The starting design is a 79-residue minibinder that lays its second strand along a strand of the target and rests its first helix on the neighbouring, largely hydrophobic sheet. The target is an AsnC/Lrp transcription regulator ligand binding domain-containing protein from the Asgard group.

Target sequence: MTEKVLAYILMDLELGKTDDVVEALRKIDEATAVAVTTGSYDVVVLLETANLEELYEITVQKIHKIPGIKETQTAVVEKMMRVR

Starting design: SNRWVKITVEVGGVTLTVEGRDSEVEPVFRYALRAWLRRALRAAEEGPGPDVPTAEEAEARYDEMLAEFQRKLAELRAQ

Backbone model:
């Protein structure tokens, strides 16, 4: 089927790390959009993945390995799914 | 048609930049702007001051930023 998992990851960044984090996110094919709010050091990335397992893999293998991220919050929006 | 675009909006010292696929940038912009608004409303509730926007000012800034974003996106799509 063509249904996908969509998730927003809201990131709090270490001071001065925004450019490096955004550059790293650009290299992730599943990251289809990125928003940056200057002044609060927030980044939001939209991930589009085939299933929850791929979402977990990208989060652990790619997102969490990016230096400069203090904290993340993930909101899965496809089909009212909740990530615990 | 689903090209990669980048849009920056700045209102009242708040700058929000979104980049991504044309079809995906508005949802992400709205999500980020709502997150900013929640923080601004919490700050106004916890400690109003000369450097802290009131809830009304924060909500007005939200509306202005969204309108400016939509104007810029429409201009990009018309090119």
């Amino acid at each position: 089927m063509t249904e996908k998992v969509l998730a927003y990851i809201l990131m709090d960044l270490e001071l001065g790390k925004t450019d490096d984090v955004v550059e790293a996110l650009r290299k992730i094919d599943e990251a289809t959009a990125v928003a940056v709010t200057t002044g609060s050091y927030d980044v939001v990335v939209l991930l589009e993945t085939a299933n929850l397992e791929e979402l977990y893999e990208i989060t652990v293998q790619k997102i969490h390995k990016i230096p400069g991220i203090k904290e993340t919050q993930t909101a899965v929006v496809e089909k009212m799914m909740r990530v615990r | 048609s689903n090209r990669w675009v980048k849009i920056t909006v700045e209102v009242g010292g708040v700058t929000l930049t979104v980049e991504g696929r044309d079809s995906e940038v508005e949802p992400v912009f709205r999500y980020a702007l709502r997150a900013w608004l929640r923080r601004a409303l919490r700050a106004a509730e916890e400690g109003p001051g000369p450097d802290v926007p009131t809830a009304e000012e924060a909500e007005a800034r939200y509306d202005e930023m969204l309108a400016e974003f939509q104007r810029k996106l429409a201009e990009l799509r018309a090119q």

Binder T15, T17, E19 and R21 form backbone hydrogen bonds with target T38, V36, V34 and T32. From the helix, V28 and Y31 cover target Y8, A33, A35, V44 and L46. Salt bridges join binder E19 to target R26 and binder R39 to target D42.

All structures and binding effects here are computed rather than measured, so they may be mistaken. Each mutant is compared with the parent, the best design so far. Swaps are always in the binder, and target residues are marked as such.

## Position 39

What does R to Y at position 39 do?

Result: The mutant is expected to be a much weaker binder. On the first helix, R39 pairs with target D42, whereas tyrosine rests against target S40. That neutral contact seems a poor replacement for the salt bridge.

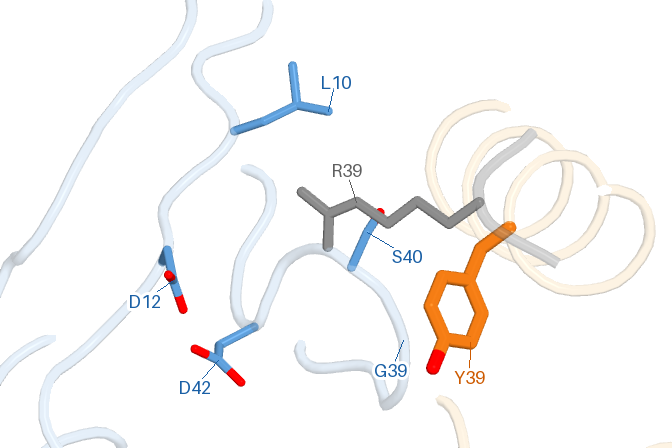
R to Y at position 39 near target S40 and D42, with the old side chain gray, the new one orange and target residues blue. The close-ups each come from a single predicted structure, whose polar contacts are dashed; the discussion ignores those that don't recur across predictions.

## Positions 19, 21 and 24

What about E to D at position 19, R to G at 21 and E to A at 24?

Result: Predicted binding is about the same, and the parent stays. D19 retains the salt bridge to target R26, and both strand positions keep their backbone bonds. G21 gives up packing against target T32, while A24 in the loop picks it up and removes a negative charge near target E48. Gains and losses may cancel.

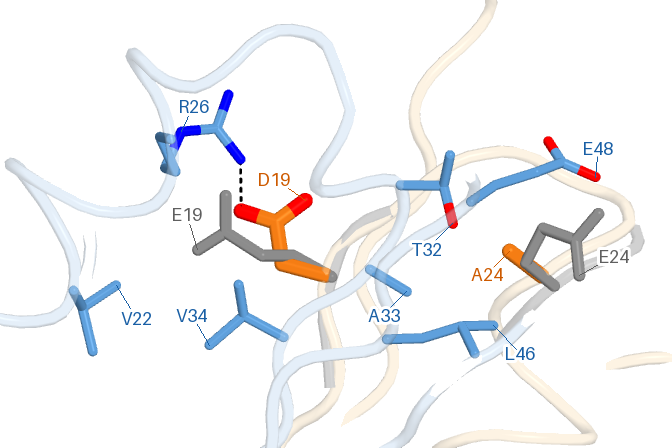
E to D at position 19 and E to A at 24, with target R26, T32 and E48.

## A ring at position 28

How does V to Y at position 28 fare?

Result: The swap is predicted to destabilize the complex severely. V28 points from the helix onto target A33, A35 and L46, and with tyrosine the binder cannot be placed reliably. The ring is probably too large for this space.

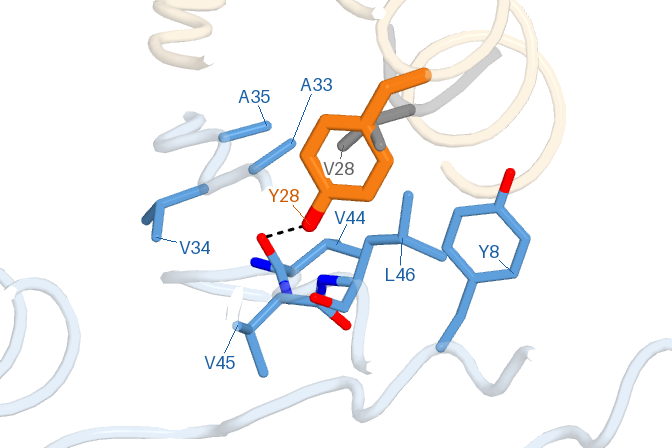
V to Y at position 28, among target A33, A35 and L46.

## A charge at position 28

And V to R at position 28?

Result: This is also expected to hurt greatly, again leaving no dependable model of the complex. Arginine would bring both length and charge into the nonpolar patch that valine covers.

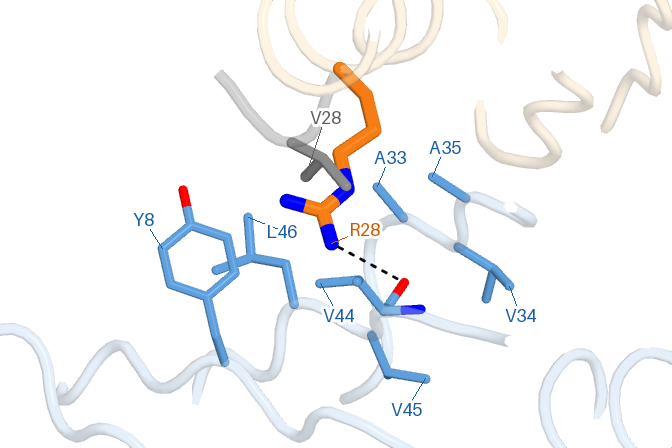
V to R at position 28, facing target A33, A35 and L46.

## Positions 18, 19 and 39

What follows from V to Y at position 18, E to F at 19 and R to Y at 39?

Result: A far weaker binder is expected, and its placement is uncertain. The swaps remove the charges that pair with target R26 and D42, and put a ring where V18 meets target A35. The swap at 39 is already costly alone, so the share of the others is unknown.

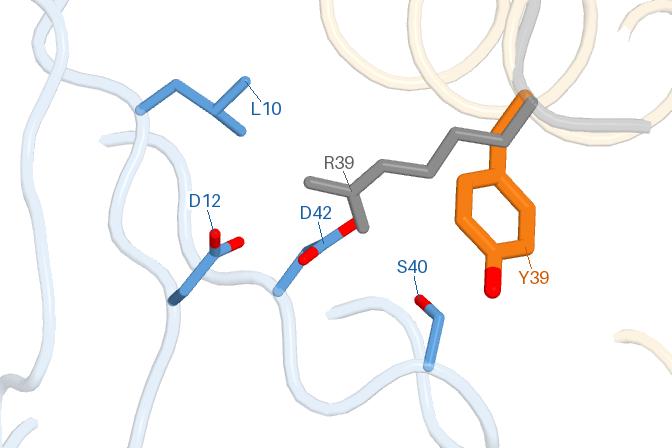
R to Y at position 39, laid onto the parent's pose near target S40 and D42.

## Position 24

What does E to S at position 24 change?

Result: It is predicted to stabilize the complex, and this mutant becomes the parent. E24 lies against target L46, close to the like charge of target E48. Serine instead hydrogen bonds to target T32 and E48, so relief of repulsion is a plausible cause. Elsewhere, L16 gains contact with target T37, and V28 with target V44.

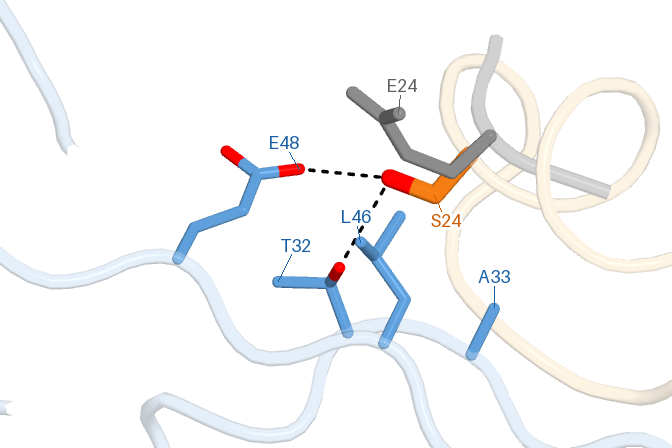
E to S at position 24, beside target T32, L46 and E48.

## Positions 18, 19 and 24

How do V to I at position 18, E to M at 19 and S to F at 24 fare together?

Result: They are expected to hurt. I18 touches target V34 and A35, M19 touches target V22 and R26, and F24 touches target T32 and L46. This packing apparently fails to repay the loss of the salt bridge at 19 and the hydrogen bonds at 24, though no single swap can be blamed.

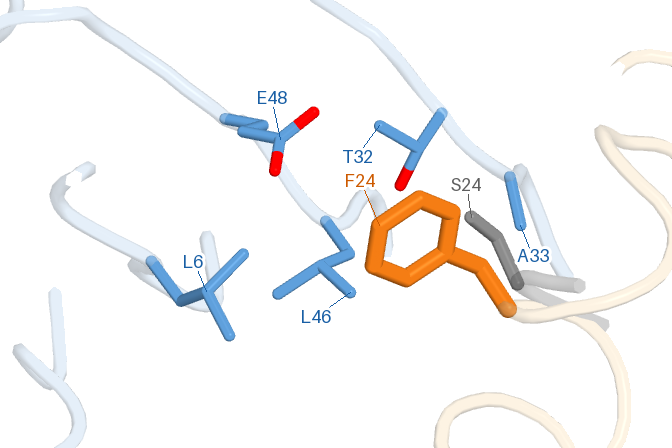
S to F at position 24, with target T32, L46 and E48.

## Positions 16, 24 and 35

What happens with L to I at position 16, S to A at 24 and A to L at 35?

Result: Little change in binding is predicted, so the parent remains. I16 meets target T37 as leucine does. A24 stays against target T32 without serine's hydrogen bonds, and L35 newly reaches from the helix to target L10. These differences may be minor or may offset each other.

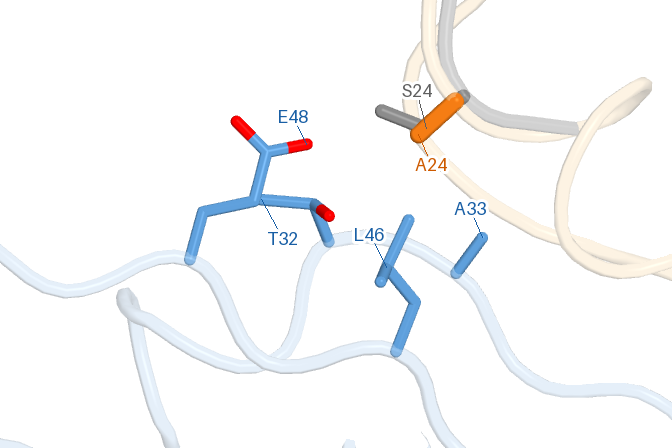
S to A at position 24, near target T32 and E48.

## Positions 16, 18 and 27

What about L to I at position 16, V to A at 18 and P to R at 27?

Result: This mutant is expected to be a stronger binder, and all three swaps join S24 in the new parent. I16 keeps contact with target T37, while A18 only grazes target A35, where valine packed. P27 hardly reaches target Y8, but R27 lies against target Y8 and L46. V28 also gains contact with target V34. A smaller residue at 18 may let the helix settle, although the swaps' effects are not separated here.

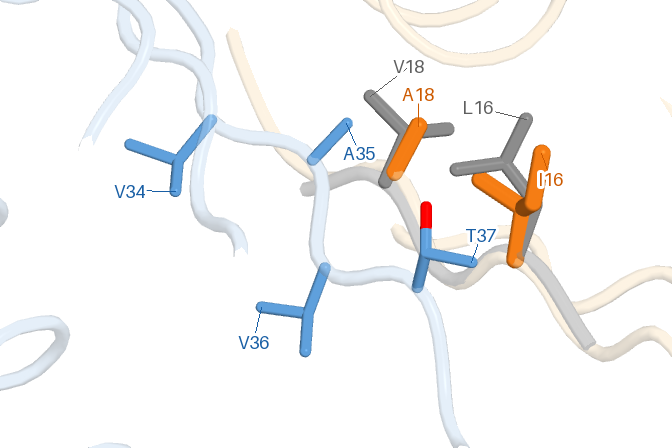
L to I at position 16 and V to A at 18, along target V34 to T37.

## Position 17

Does T to E at position 17 matter?

Result: It is expected to neither help nor hurt, and is not kept. Both residues bond to target V36 through the backbone, which probably explains the tolerance.

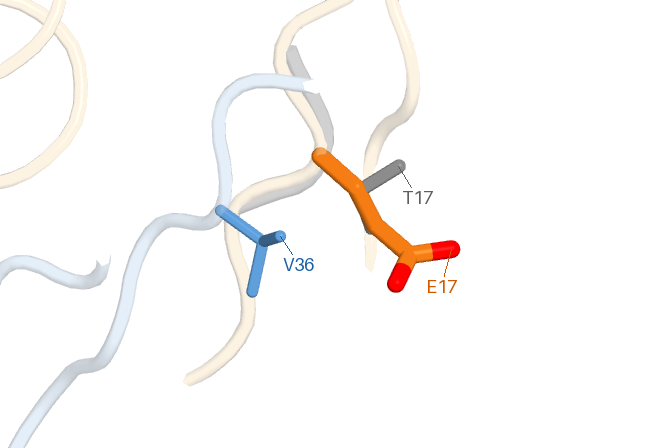
T to E at position 17, beside target V36.

## Position 32

What is the effect of A to K at position 32?

Result: The swap is predicted to destabilize the complex. A32 on the helix only brushes the sheet. Lysine packs along target A35, V36 and T37, and forms a hydrogen bond and a salt bridge with target D42. However, I16 loses target T37, V28 loses target L46, and S24 loses its hydrogen bond to target T32. Making room for lysine seems to disturb the wider interface.

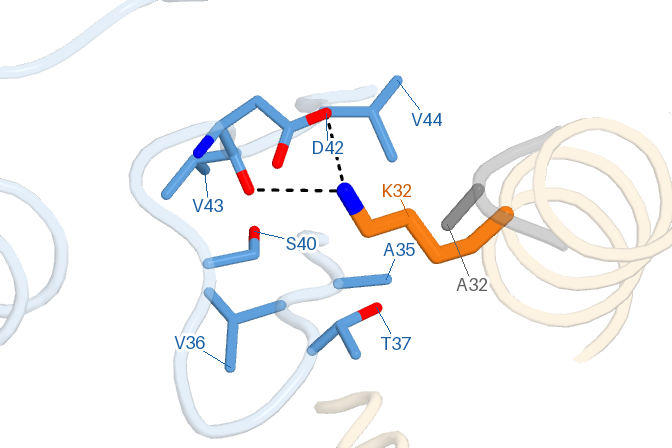
A to K at position 32, with target A35, T37 and D42.

## Positions 15, 20 and 31

What comes of T to S at position 15, G to N at 20 and Y to M at 31?

Result: The combination is expected to hurt badly, and no trustworthy pose emerges. Methionine removes the ring that covers target Y8, V44 and A75, while asparagine may crowd target T32 and A33. Serine could in principle keep the backbone bond to target T38, but the cause remains unresolved.

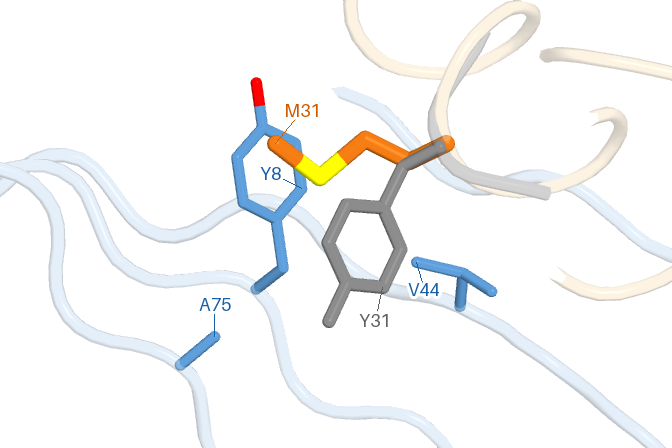
Y to M at position 31, laid onto the parent's pose by target Y8, V44 and A75.

## Positions 24, 27 and 70

How about S to A at position 24, R to P at 27 and Q to E at 70?

Result: Predicted stability is about level, and the parent is retained. A24 loses the hydrogen bonds to target T32 and E48, and P27 only skims target Y8 and L46. Position 70, on the second helix, has no consistent target contact either way, while A32 gains target V44. The contacts of S24 and R27 therefore appear dispensable here.

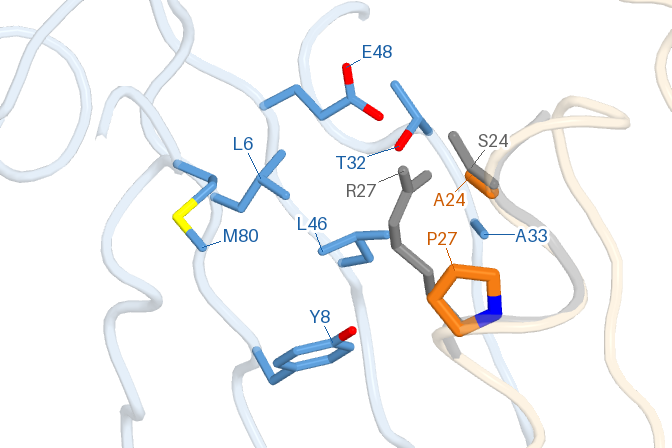
S to A at position 24 and R to P at 27, with target Y8, T32, L46 and E48.

## Position 15

What does T to I at position 15 do?

Result: A comparable binder is expected, and the swap is left out. Isoleucine keeps the backbone bond to target T38 and adds side-chain contact with it, which seems to count for little at this end of the strand.

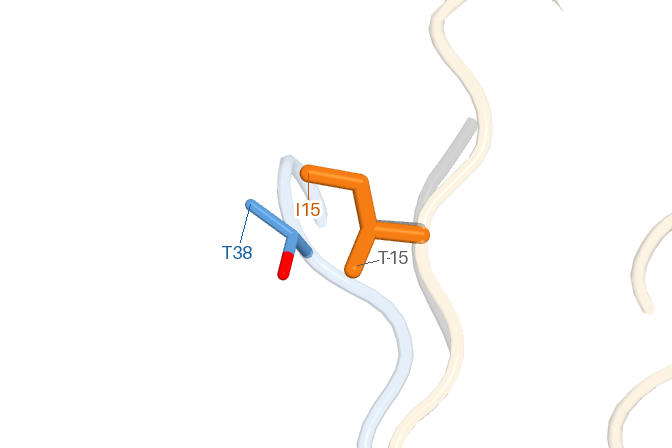
T to I at position 15, next to target T38.

## Positions 20, 21 and 27

What happens with G to L at position 20, R to L at 21 and R to I at 27?

Result: These swaps are predicted to destabilize the complex greatly, leaving its arrangement uncertain. In the parent, R21 meets target T32, and R27 meets target Y8 and L46. Both arginines have been replaced in other mutants without a net penalty, so suspicion falls on crowding at position 20, without proof.

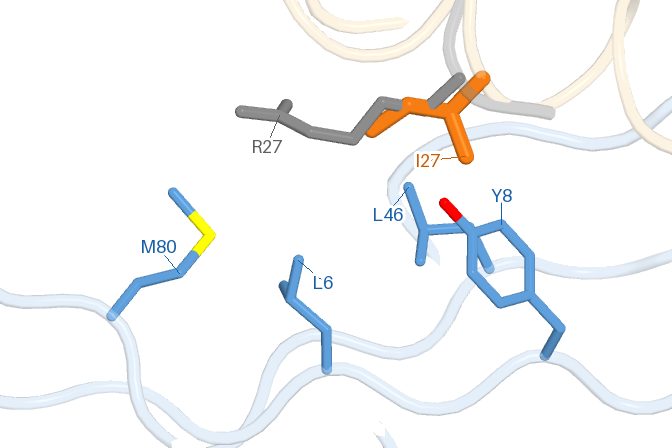
R to I at position 27, laid onto the parent's pose near target Y8 and L46.

## Position 31

How does Y to P at position 31 fare?

Result: A weaker binder is expected. Proline still touches target Y8 but loses target V44 and A75, and it may also distort the helix. New contacts from A18 to target A35 and from R27 to target Y8 apparently do not compensate.

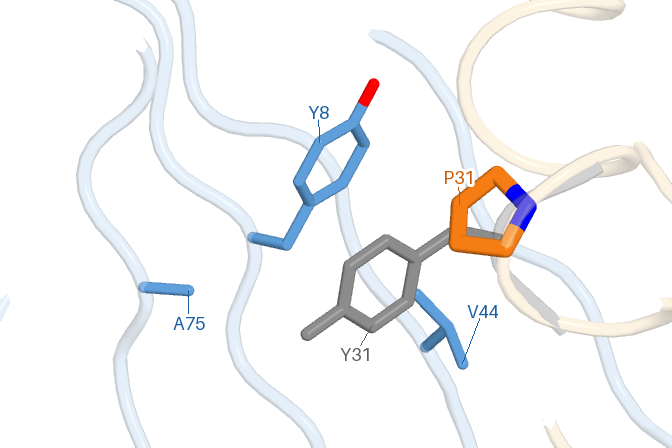
Y to P at position 31, with target Y8, V44 and A75.

## Positions 16, 18 and 39

What about I to Q at position 16, A to L at 18 and R to H at 39?

Result: Together they are expected to hurt severely. L18 packs against target A35, but Q16 scarcely reaches target T37, H39 loses the salt bridge to target D42, and T15 loses its backbone bond to target T38. Strand and helix both seem to loosen at this end.

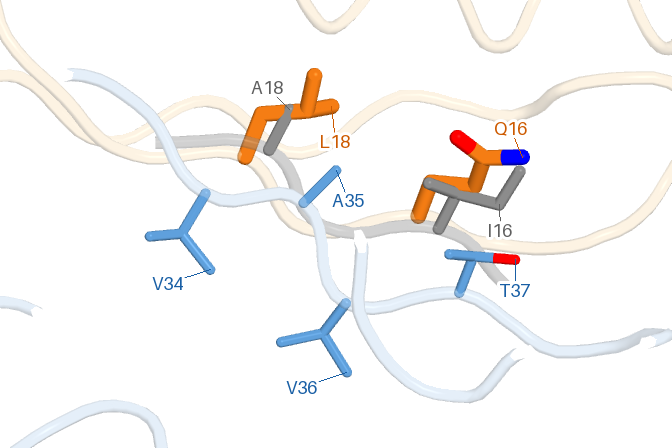
I to Q at position 16 and A to L at 18, along target V34 to T37.

## Positions 18, 19 and 31

What follows from A to D at position 18, E to D at 19 and Y to W at 31?

Result: The mutant is expected to be a much weaker binder, with no reliable placement. D19 was tolerated in an earlier combination. Likelier causes are burying a charge near target V34 and A35, or forcing a larger ring against target Y8, V44 and A75.

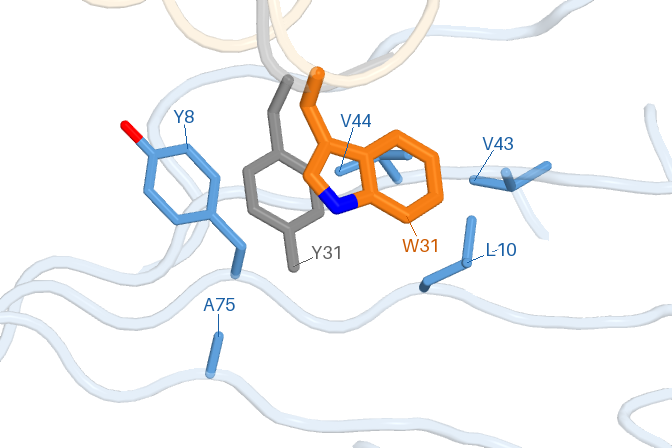
Y to W at position 31, laid onto the parent's pose among target Y8, V44 and A75.

## The final design

The best design carries L to I at position 16, V to A at 18, E to S at 24 and P to R at 27. It is expected to be a much stronger binder than the start, and its interface is modelled with confidence.

Final sequence: SNRWVKITVEVGGVTITAEGRDSSVERVFRYALRAWLRRALRAAEEGPGPDVPTAEEAEARYDEMLAEFQRKLAELRAQ

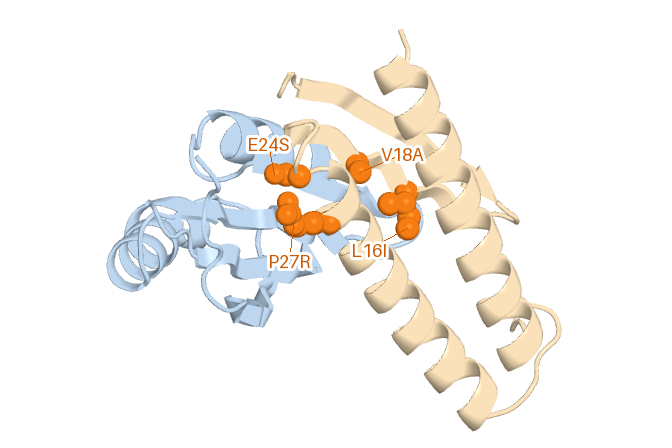
The final complex, with the target pale blue, the binder pale orange and side chains that differ from the start as orange spheres.

What does this target want from a binder? The predictions favor a strand paired through its backbone at positions 15, 17, 19 and 21, with some side-chain freedom at 15 and 17. On the helix, they favor compact, nonpolar V28, the ring of Y31, and R39 opposite target D42. Position 24 does best small and uncharged beside target E48. Less certainly, since the evidence comes from combined swaps, they favor a hydrophobic residue at 16, alanine at 18, an acid at 19 facing target R26, and glycine at 20, with arginine at 27 optional.

They argue against bulky or charged side chains at 28, lysine at 32, proline at 31, and trading the salt bridges for extra packing.